Fitting a minibinder to a polyketide cyclase

Leucine, isoleucine and proline side chains offer no hydrogen bonds, so a binder has to recognize them by shape. This site on a polyketide cyclase from Actinomycetes sets such greasy residues beside positively charged arginines and a lysine, and an 80-residue minibinder must accommodate both. All structures and binding effects here are model predictions, and experiments might show otherwise.

Target sequence: MIEVTRTAKAAPERVWALLSDIEKWPALLPTFNQITRLDGTGPIGIGTKFDVRQPGLPKAVYQITDWEPGKLFTWQSQAPGVVTTASHRVEPTADGTRIVLTLDWTGPLARISTLLLGRKARRYVSSEAEHIAQAAEDGEGTD

Starting binder: MLTPEEIERIRLKKFIRAFEAAMKKNPGQSPDEKEAQLRALAEKYGLSEENKKELLRGAKYLKGNFEALMEALKELAIED

Structure prediction before any mutation:
């Protein structure tokens, strides 16, 4: 399991607003080429699906499996023999916010998936946490 | 200098390319012949016993469909 923690000197609400605006990620995060929502325009919640394209990774459909506004969301992608699970948590701190991103592979091919994808995935998750934190800090006090 | 994990990853990627080539070269093999080929290639490329066991468990999970196993492995080994 990959876990990355990054602090931001920004309000948790601002960090959550950036993190939860999933369709805007390709404009904000260099680790996403394209994200397309597959199920209309209603509020995001459990069951919402996205077609996700990332550089050097297989295309994937991610589905929301946990959605706690202001706090956490989790999504999963399924491939033969492996499930990818990623969580995105925002935690208030005394000086701002702690961002906790996790990624894990489960299933009969999980060890091999970790070996093949783990280094790239760690780089990507670290970059995502950094860019979210930086964007939140850059906008702090301008809203 | 490469870590043990990096060496395992490199060996696994080379195995996957050879496995794909073998499946394309011999499309009419029986499941037993495909398993023997997987085992031989895993030995040739120095895969760990843990990785070899997982490949065989993956083949069993896919009900002996070694082509499906190969396609899943190719998806995981995409170059950046």
């Amino acid at each position: 399991m990959i876990e990355v923690t990054r602090t931001a000197k920004a309000a948790p609400e601002r960090v959550w607003a950036l993190l939860s605006d999933i369709e805007k990620w390709p404009a904000l995060l260099p680790t996403f080429n394209q994200i397309t929502r597959l199920d209309g325009t209603g509020p995001i919640g459990i069951g919402t699906k996205f077609d996700v394209r990332q550089p050097g990774l297989p295309k994937a459909v991610y589905q929301i499996t946990d959605w706690e506004p202001g706090k956490l969301f989790t999504w999963q992608s399924q491939a033969p023999g492996v499930v990818t699970t990623a969580s995105h948590r925002v935690e208030p701190t005394a000086d701002g916010t702690r961002i906790v991103l996790t990624l894990d592979w489960t299933g009969p091919l999980a060890r091999i998936s970790t070996l093949l994808l783990g280094r790239k995935a760690r780089r990507y998750v670290s970059s995502e946490a950094e860019h979210i934190a930086q964007a939140a800090e850059d906008g702090e006090g301008t809203d | 200098m490469l870590t043990p994990e990096e060496i395992e990853r490199i060996r696994l990627k080379k195995f996957i390319r050879a496995f794909e080539a073998a499946m394309k070269k011999n499309p009419g093999q029986s499941p037993d012949e495909k398993e023997a080929q997987l085992r031989a290639l895993a030995e040739k490329y120095g895969l760990s016993e843990e990785n070899k066991k997982e490949l065989l468990r993956g083949a069993k999970y896919l009900k002996g469909n070694f082509e499906a196993l190969m396609e899943a492995l190719k998806e995981l080994a995409i170059e950046d």

At the outset, binder helix 1 lies against target Leu115 and Leu116, helix 3 meets the target stretch from Pro108 to Ile112, and helix 4 reaches target Pro58, Leu109 and Leu117. Each candidate makes one or two swaps in the incumbent, the best binder so far.

Q: What happens to binding when the binder carries Leu76Val + Glu79Leu?

A: It probably deteriorates. In helix 4, the shorter Val76 keeps target Leu116 and Leu117 but no longer reaches Ser113. In the tail, Leu79 settles against target Gly56, while binder Ile78 loses that contact and binder Asp80 leaves target Lys120. The starting design remains the incumbent.

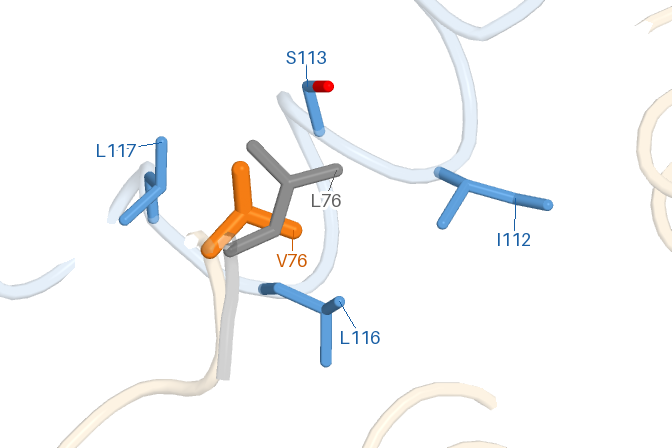
Leu76Val, with the old side chain gray, the new one orange, and target Ile112, Ser113, Leu116 and Leu117 blue. These views use one predicted model apiece and draw its polar contacts as dashes; the description keeps to bonds found in a majority of the models.

Q: How does Lys13Arg bind compared with the incumbent?

A: About equally, the model predicts, so lysine stays. Both long, positive side chains reach from helix 1 to target Leu116, presumably offering it similar carbon surfaces.

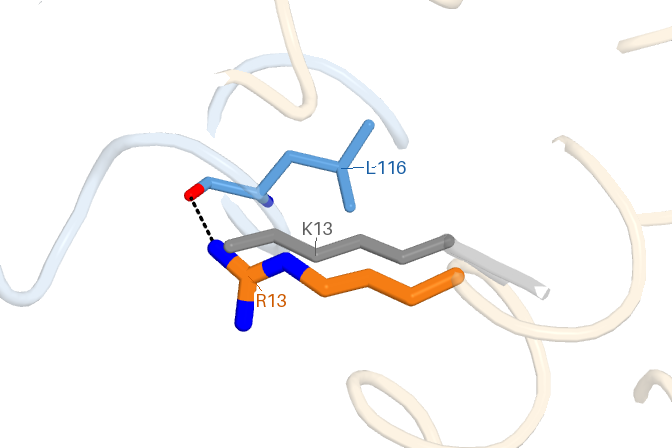
Lys13Arg beside target Leu116.

Q: Does Leu62Ile + Glu79Gln strengthen the binder's hold?

A: No, predicted binding gets weaker. Ile62 in helix 3 makes fuller contact with target Pro80, while Gln79, like the glutamate before it, only skims the target. Binder Ile78 and Asp80 again lose their packing against target Gly56 and Lys120. Both candidates that replace Glu79 share these losses, so it may help position the tail, though neither isolates it.

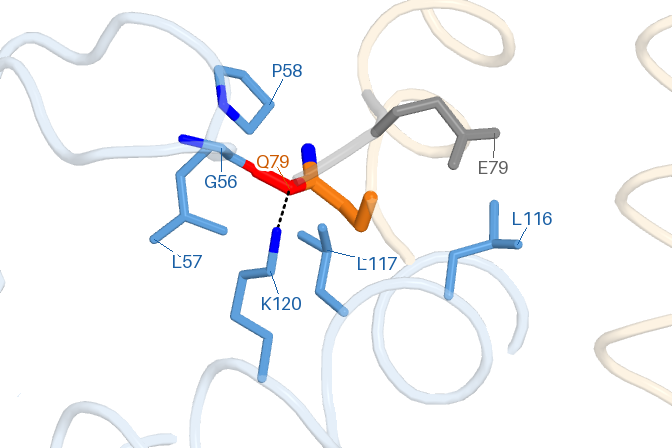
Glu79Gln with target Gly56, Leu116, Leu117 and Lys120.

Q: Would Leu55Glu + Leu69Gln hurt the binder's grip?

A: Yes, it is expected to weaken binding greatly. Leu55 in helix 3 normally covers target Ile112, and Leu69 in helix 4 covers target Leu109. The model cannot place this candidate reliably, so its contacts are unknown. Burying polar groups against greasy partners is a plausible cost, but the two swaps cannot be separated.

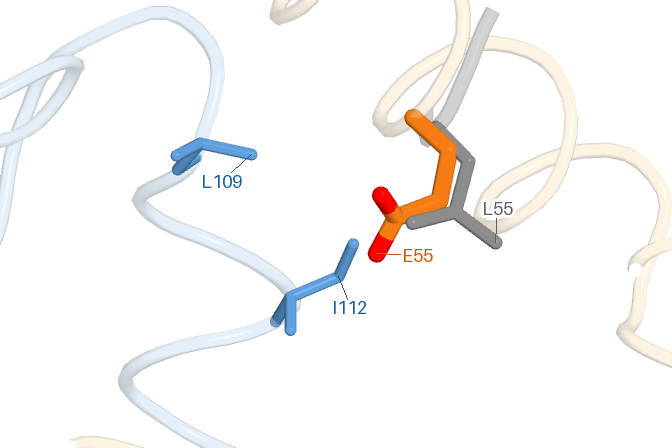
Leu55Glu with target Leu109 and Ile112.

Q: What happens to binding with Tyr61His?

A: It probably improves, and this candidate becomes the incumbent. Tyr61 in helix 3 touches target Gly81 and Pro108, whereas histidine keeps only Pro108. The smaller ring may sit more comfortably between these loops, although the contacts alone do not explain the gain.

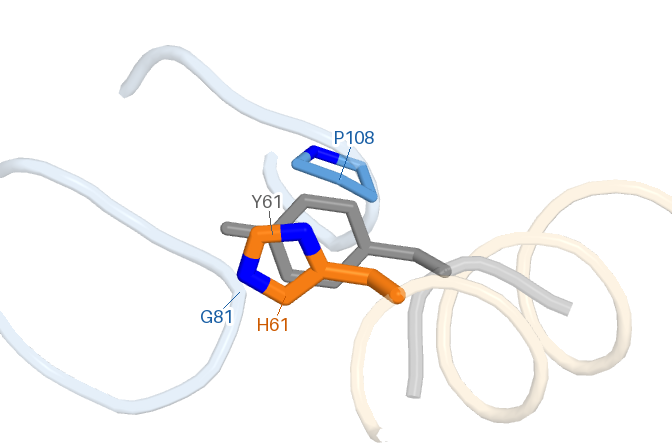
Tyr61His with target Gly81 and Pro108.

Q: How does Leu55Val + Arg57Phe compare with the incumbent?

A: It is predicted to bind more weakly. On helix 3, Phe57 rests against target Pro108, which arginine only grazes, but Val55 nearly loses target Ile112. Binder Leu73 picks up that isoleucine and binder Glu8 meets target Leu115. These additions may fail to make up for the reach of leucine at position 55.

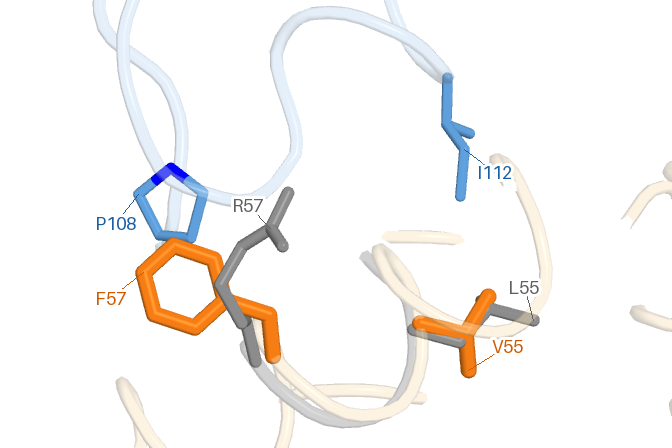
Leu55Val + Arg57Phe with target Pro108 and Ile112.

Q: Does Ala77Thr strengthen the hold on the target?

A: No, modelled binding stays roughly where it was. Threonine in helix 4 turns a glancing touch on target Leu116 into real packing, but the added contact brings no evident benefit, and alanine stays.

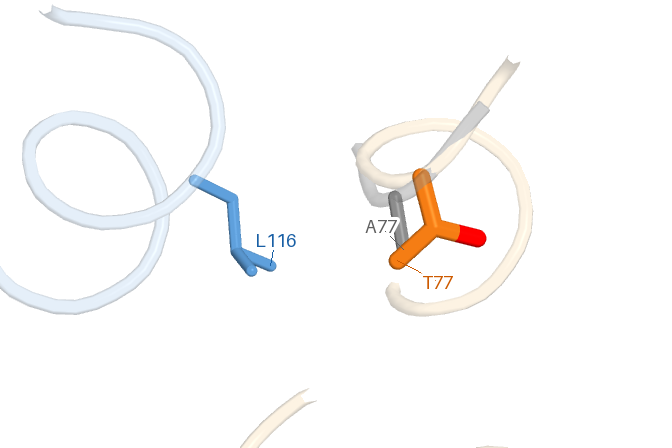
Ala77Thr beside target Leu116.

Q: Would Glu75Ser hurt the binder's grip?

A: No, predicted binding holds steady. Either side chain on helix 4 leans on target Pro58, and binder Glu8 gains contact with target Leu115. The charge at position 75 seems dispensable beside an uncharged proline. The incumbent is unchanged.

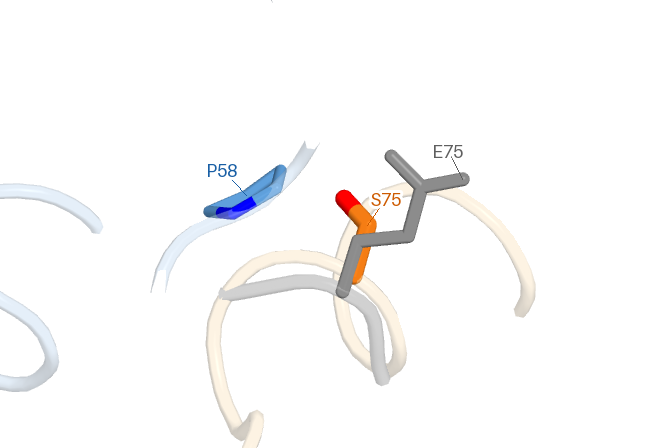
Glu75Ser beside target Pro58.

Q: What happens to binding when the binder carries Leu73Pro?

A: It probably deteriorates sharply. Leu73 only brushes target Ile112 and Leu116, yet the proline candidate has no dependable modelled placement. Proline lacks the backbone hydrogen that a helix needs, so damage to helix 4 is a likelier cause than lost contact.

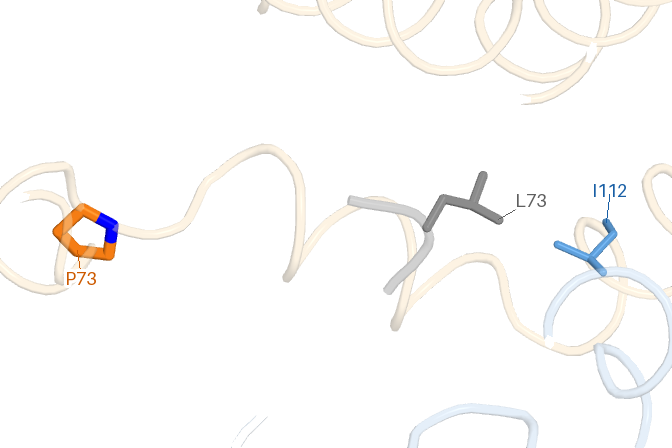
Leu73Pro, overlaid on the earlier design's pose, with target Ile112.

Q: How does Glu54Arg bind compared with the incumbent?

A: More weakly, according to the model. Glu54 in helix 3 nestles against target Pro108, Leu109, Arg111 and Ile112 and hydrogen bonds to the backbone of Ala110, Arg111 and Ile112. Such backbone, at the start of a helix, generally welcomes negative charge. Arginine gives up those bonds and brings positive charge close to target Arg111, which also loses its contacts with binder Glu8, Glu50 and Asn51.

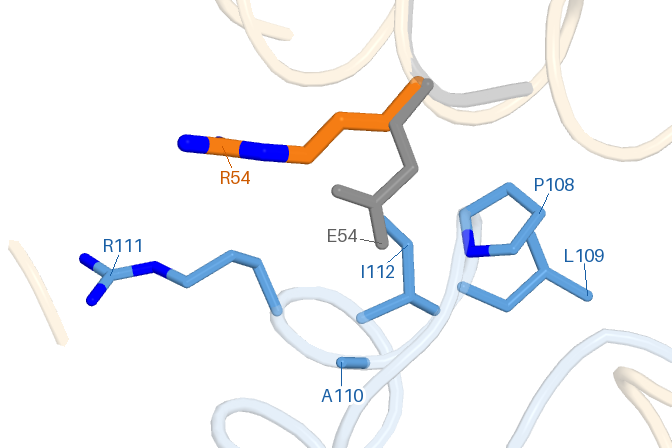
Glu54Arg with target Pro108 through Ile112.

Q: Does Leu76Val alone strengthen the binder's hold?

A: No, computed binding gets weaker. Valine again keeps target Leu116 and Leu117 while losing Ser113, showing that this swap carries a cost without any change at Glu79. Its shorter reach or poorer fit to a helical backbone could be responsible.

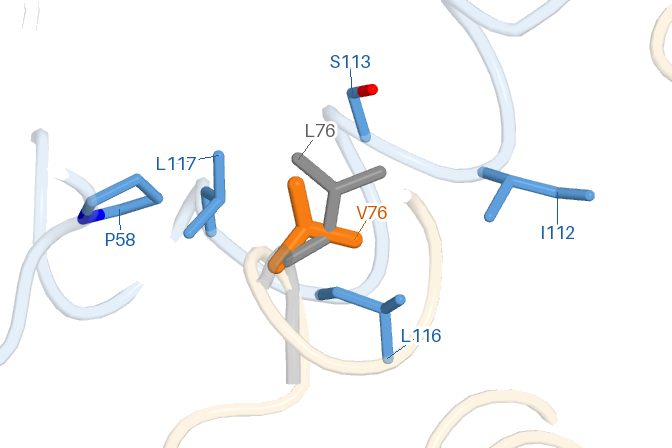
Leu76Val with target Pro58, Ile112, Ser113, Leu116 and Leu117.

Q: Would Glu54Gln + Leu62Val hurt the binder's grip?

A: Yes, the predicted loss is large. Gln54 still hydrogen bonds to the target backbone, now at Pro108, Ala110 and Arg111, but carries no charge. Val62 loses leucine's faint touch on target Pro80. New contacts from binder His61 to target Gly81 and binder Glu8 to target Leu115 do not rescue it. The missing negative charge is a reasonable suspect, though valine may contribute.

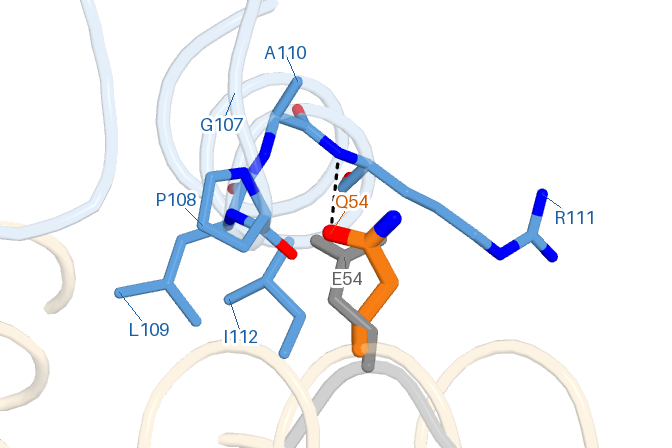
Glu54Gln with target Gly107 through Ile112.

Q: What happens to binding with Gly58Ala + Ala72Gln?

A: It probably improves, and both swaps join His61 in the incumbent. In helix 3, Ala58 puts a methyl group against target Leu109, which glycine scarcely reaches, and may also steady the helix. In helix 4, Gln72 keeps alanine's contact with target Pro80 and adds a hydrogen bond to its backbone. Either swap, or both, could supply the gain.

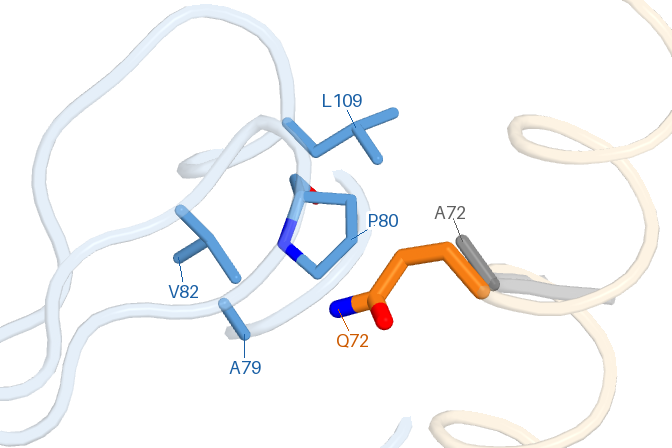
Ala72Gln with target Ala79, Pro80, Val82 and Leu109.

Q: How does Gln72Ser compare with the incumbent?

A: It is expected to bind about as well. Serine keeps the hydrogen bond to the backbone of target Pro80 but gives up the packing. Meanwhile, binder Ala68 meets that proline, binder Ala58 meets target Pro108, and binder Glu50 forms a salt bridge with target Arg111. These may compensate for the smaller side chain. Gln72 stays.

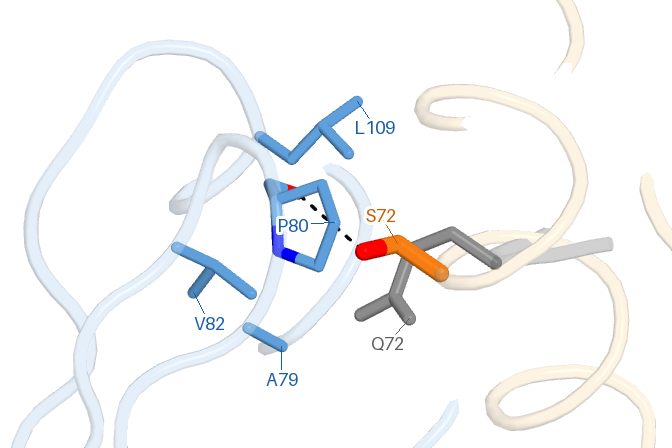
Gln72Ser with target Ala79, Pro80, Val82 and Leu109.

Q: Does His61Leu + Leu62Gln strengthen the hold on the target?

A: No, predicted binding gets weaker. The two positions still touch target Pro108 and Pro80, respectively, but contacts fall away elsewhere. Binder Glu54 loses its bond to target Ala110, binder Leu69 leaves target Leu109, and binder Leu76 leaves target Ser113. With binder Ile16 and Ala77 gaining target Leu116, the pattern suggests a shift into a poorer fit.

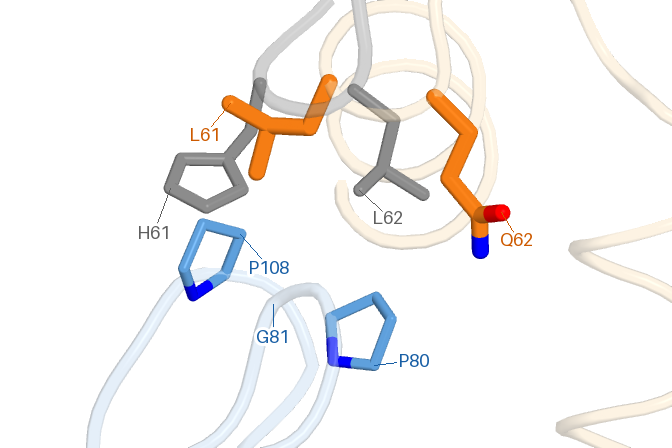
His61Leu + Leu62Gln with target Pro80, Gly81 and Pro108.

Q: Would Arg57Ser hurt the binder's grip?

A: No, binding is expected to hold steady. Arginine and serine both make only marginal contact with target Pro108, so shortening this side chain apparently sacrifices little. The incumbent keeps arginine.

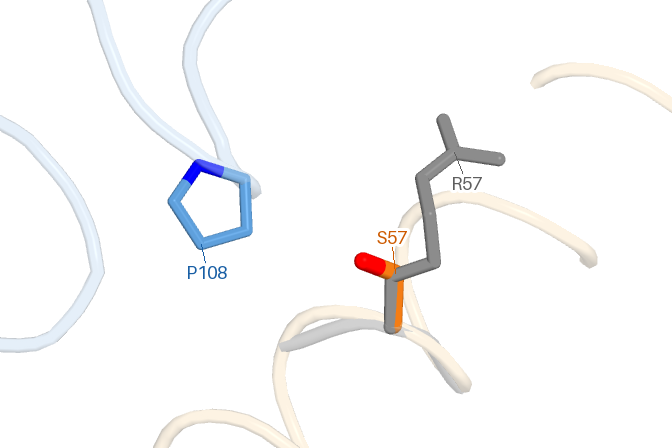
Arg57Ser beside target Pro108.

Q: What happens to binding when the binder carries Glu50Asp?

A: It probably stays level, and the swap is not kept. The shorter acid in helix 3 preserves both the charge and the contact with target Arg111. Binder Ile78 slips off target Gly56 without an evident penalty.

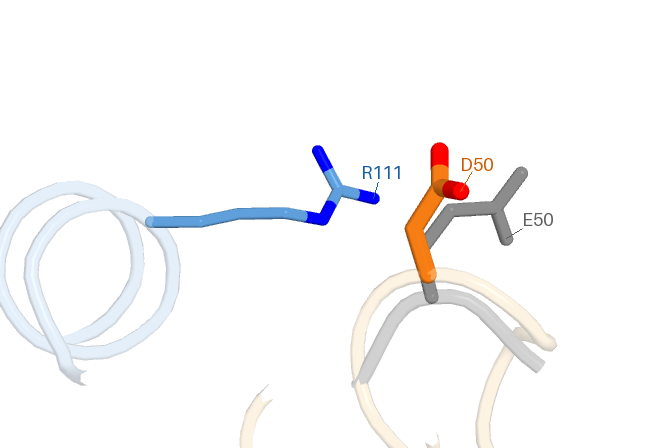
Glu50Asp beside target Arg111.

Q: How does Arg57Met bind compared with the incumbent?

A: Much the same in the model, so arginine again stays. Methionine also just grazes target Pro108. With charged, small polar and greasy side chains faring alike, this position seems to contribute little.

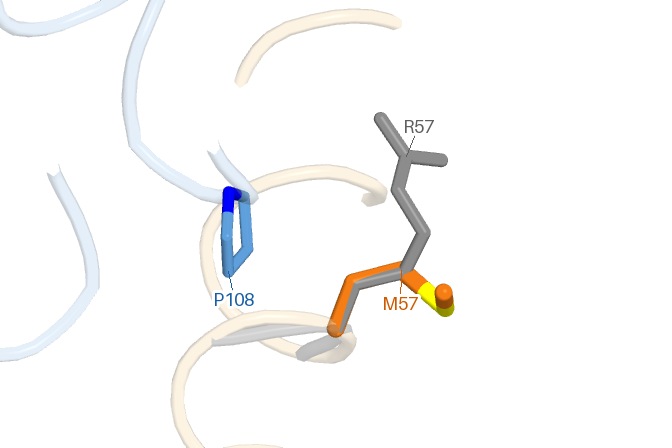
Arg57Met beside target Pro108.

Q: Does Glu54Asp strengthen the binder's hold?

A: Yes, it strengthens predicted binding and enters the incumbent. Aspartate, one carbon shorter, trades glutamate's packing and backbone hydrogen bonds for a salt bridge with target Arg111. That arginine loses its links to binder Glu8 and Asn51 and now lies near the like charge of binder Arg57, while binder Ala58 gains target Pro108. A well-placed charge pair may outweigh these costs, which would also fit the poorer results with arginine and glutamine at position 54.

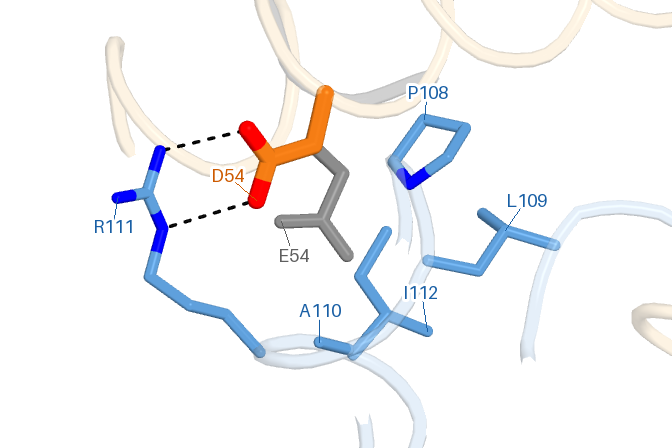
Glu54Asp with target Pro108 through Ile112.

The best design overall carries Glu54Asp + Gly58Ala + Tyr61His + Ala72Gln. It is predicted to bind far better than the start, with a confidently modelled interface.

Final binder: MLTPEEIERIRLKKFIRAFEAAMKKNPGQSPDEKEAQLRALAEKYGLSEENKKDLLRAAKHLKGNFEALMEQLKELAIED

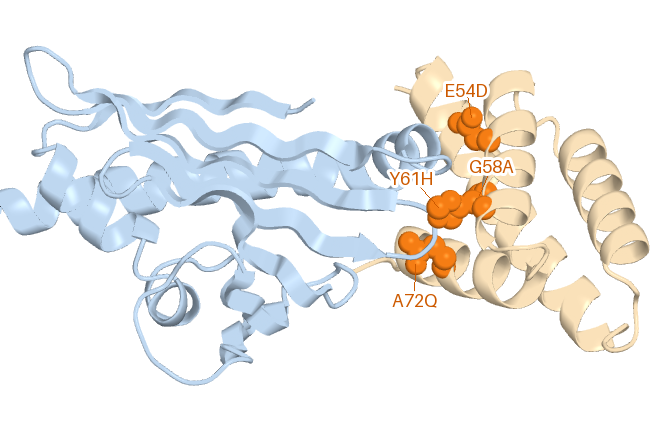
The final complex, with the target pale blue, the binder pale orange, and side chains that differ from the start as orange spheres.

The predictions favor a negative charge at binder position 54 facing target Arg111, with aspartate ahead of glutamate, and histidine over tyrosine at position 61 beside target Pro108. They also favor, as a pair, alanine at 58 against target Leu109 and a hydrogen bond donor at 72 for the backbone of target Pro80, where glutamine and serine serve about equally.

Around these, the model prefers to keep binder Leu55 on target Ile112, binder Leu69 on target Leu109, and binder Leu76 on target Ser113, though only Leu76 is tested alone. Binder Leu62 and Glu79 are also worth keeping, since every paired swap involving them fares worse. Positions 13, 50, 57, 75 and 77 tolerate the single swaps tried. The predictions argue against removing or reversing the charge at 54, shortening the interface leucines or making them polar, and putting proline inside helix 4.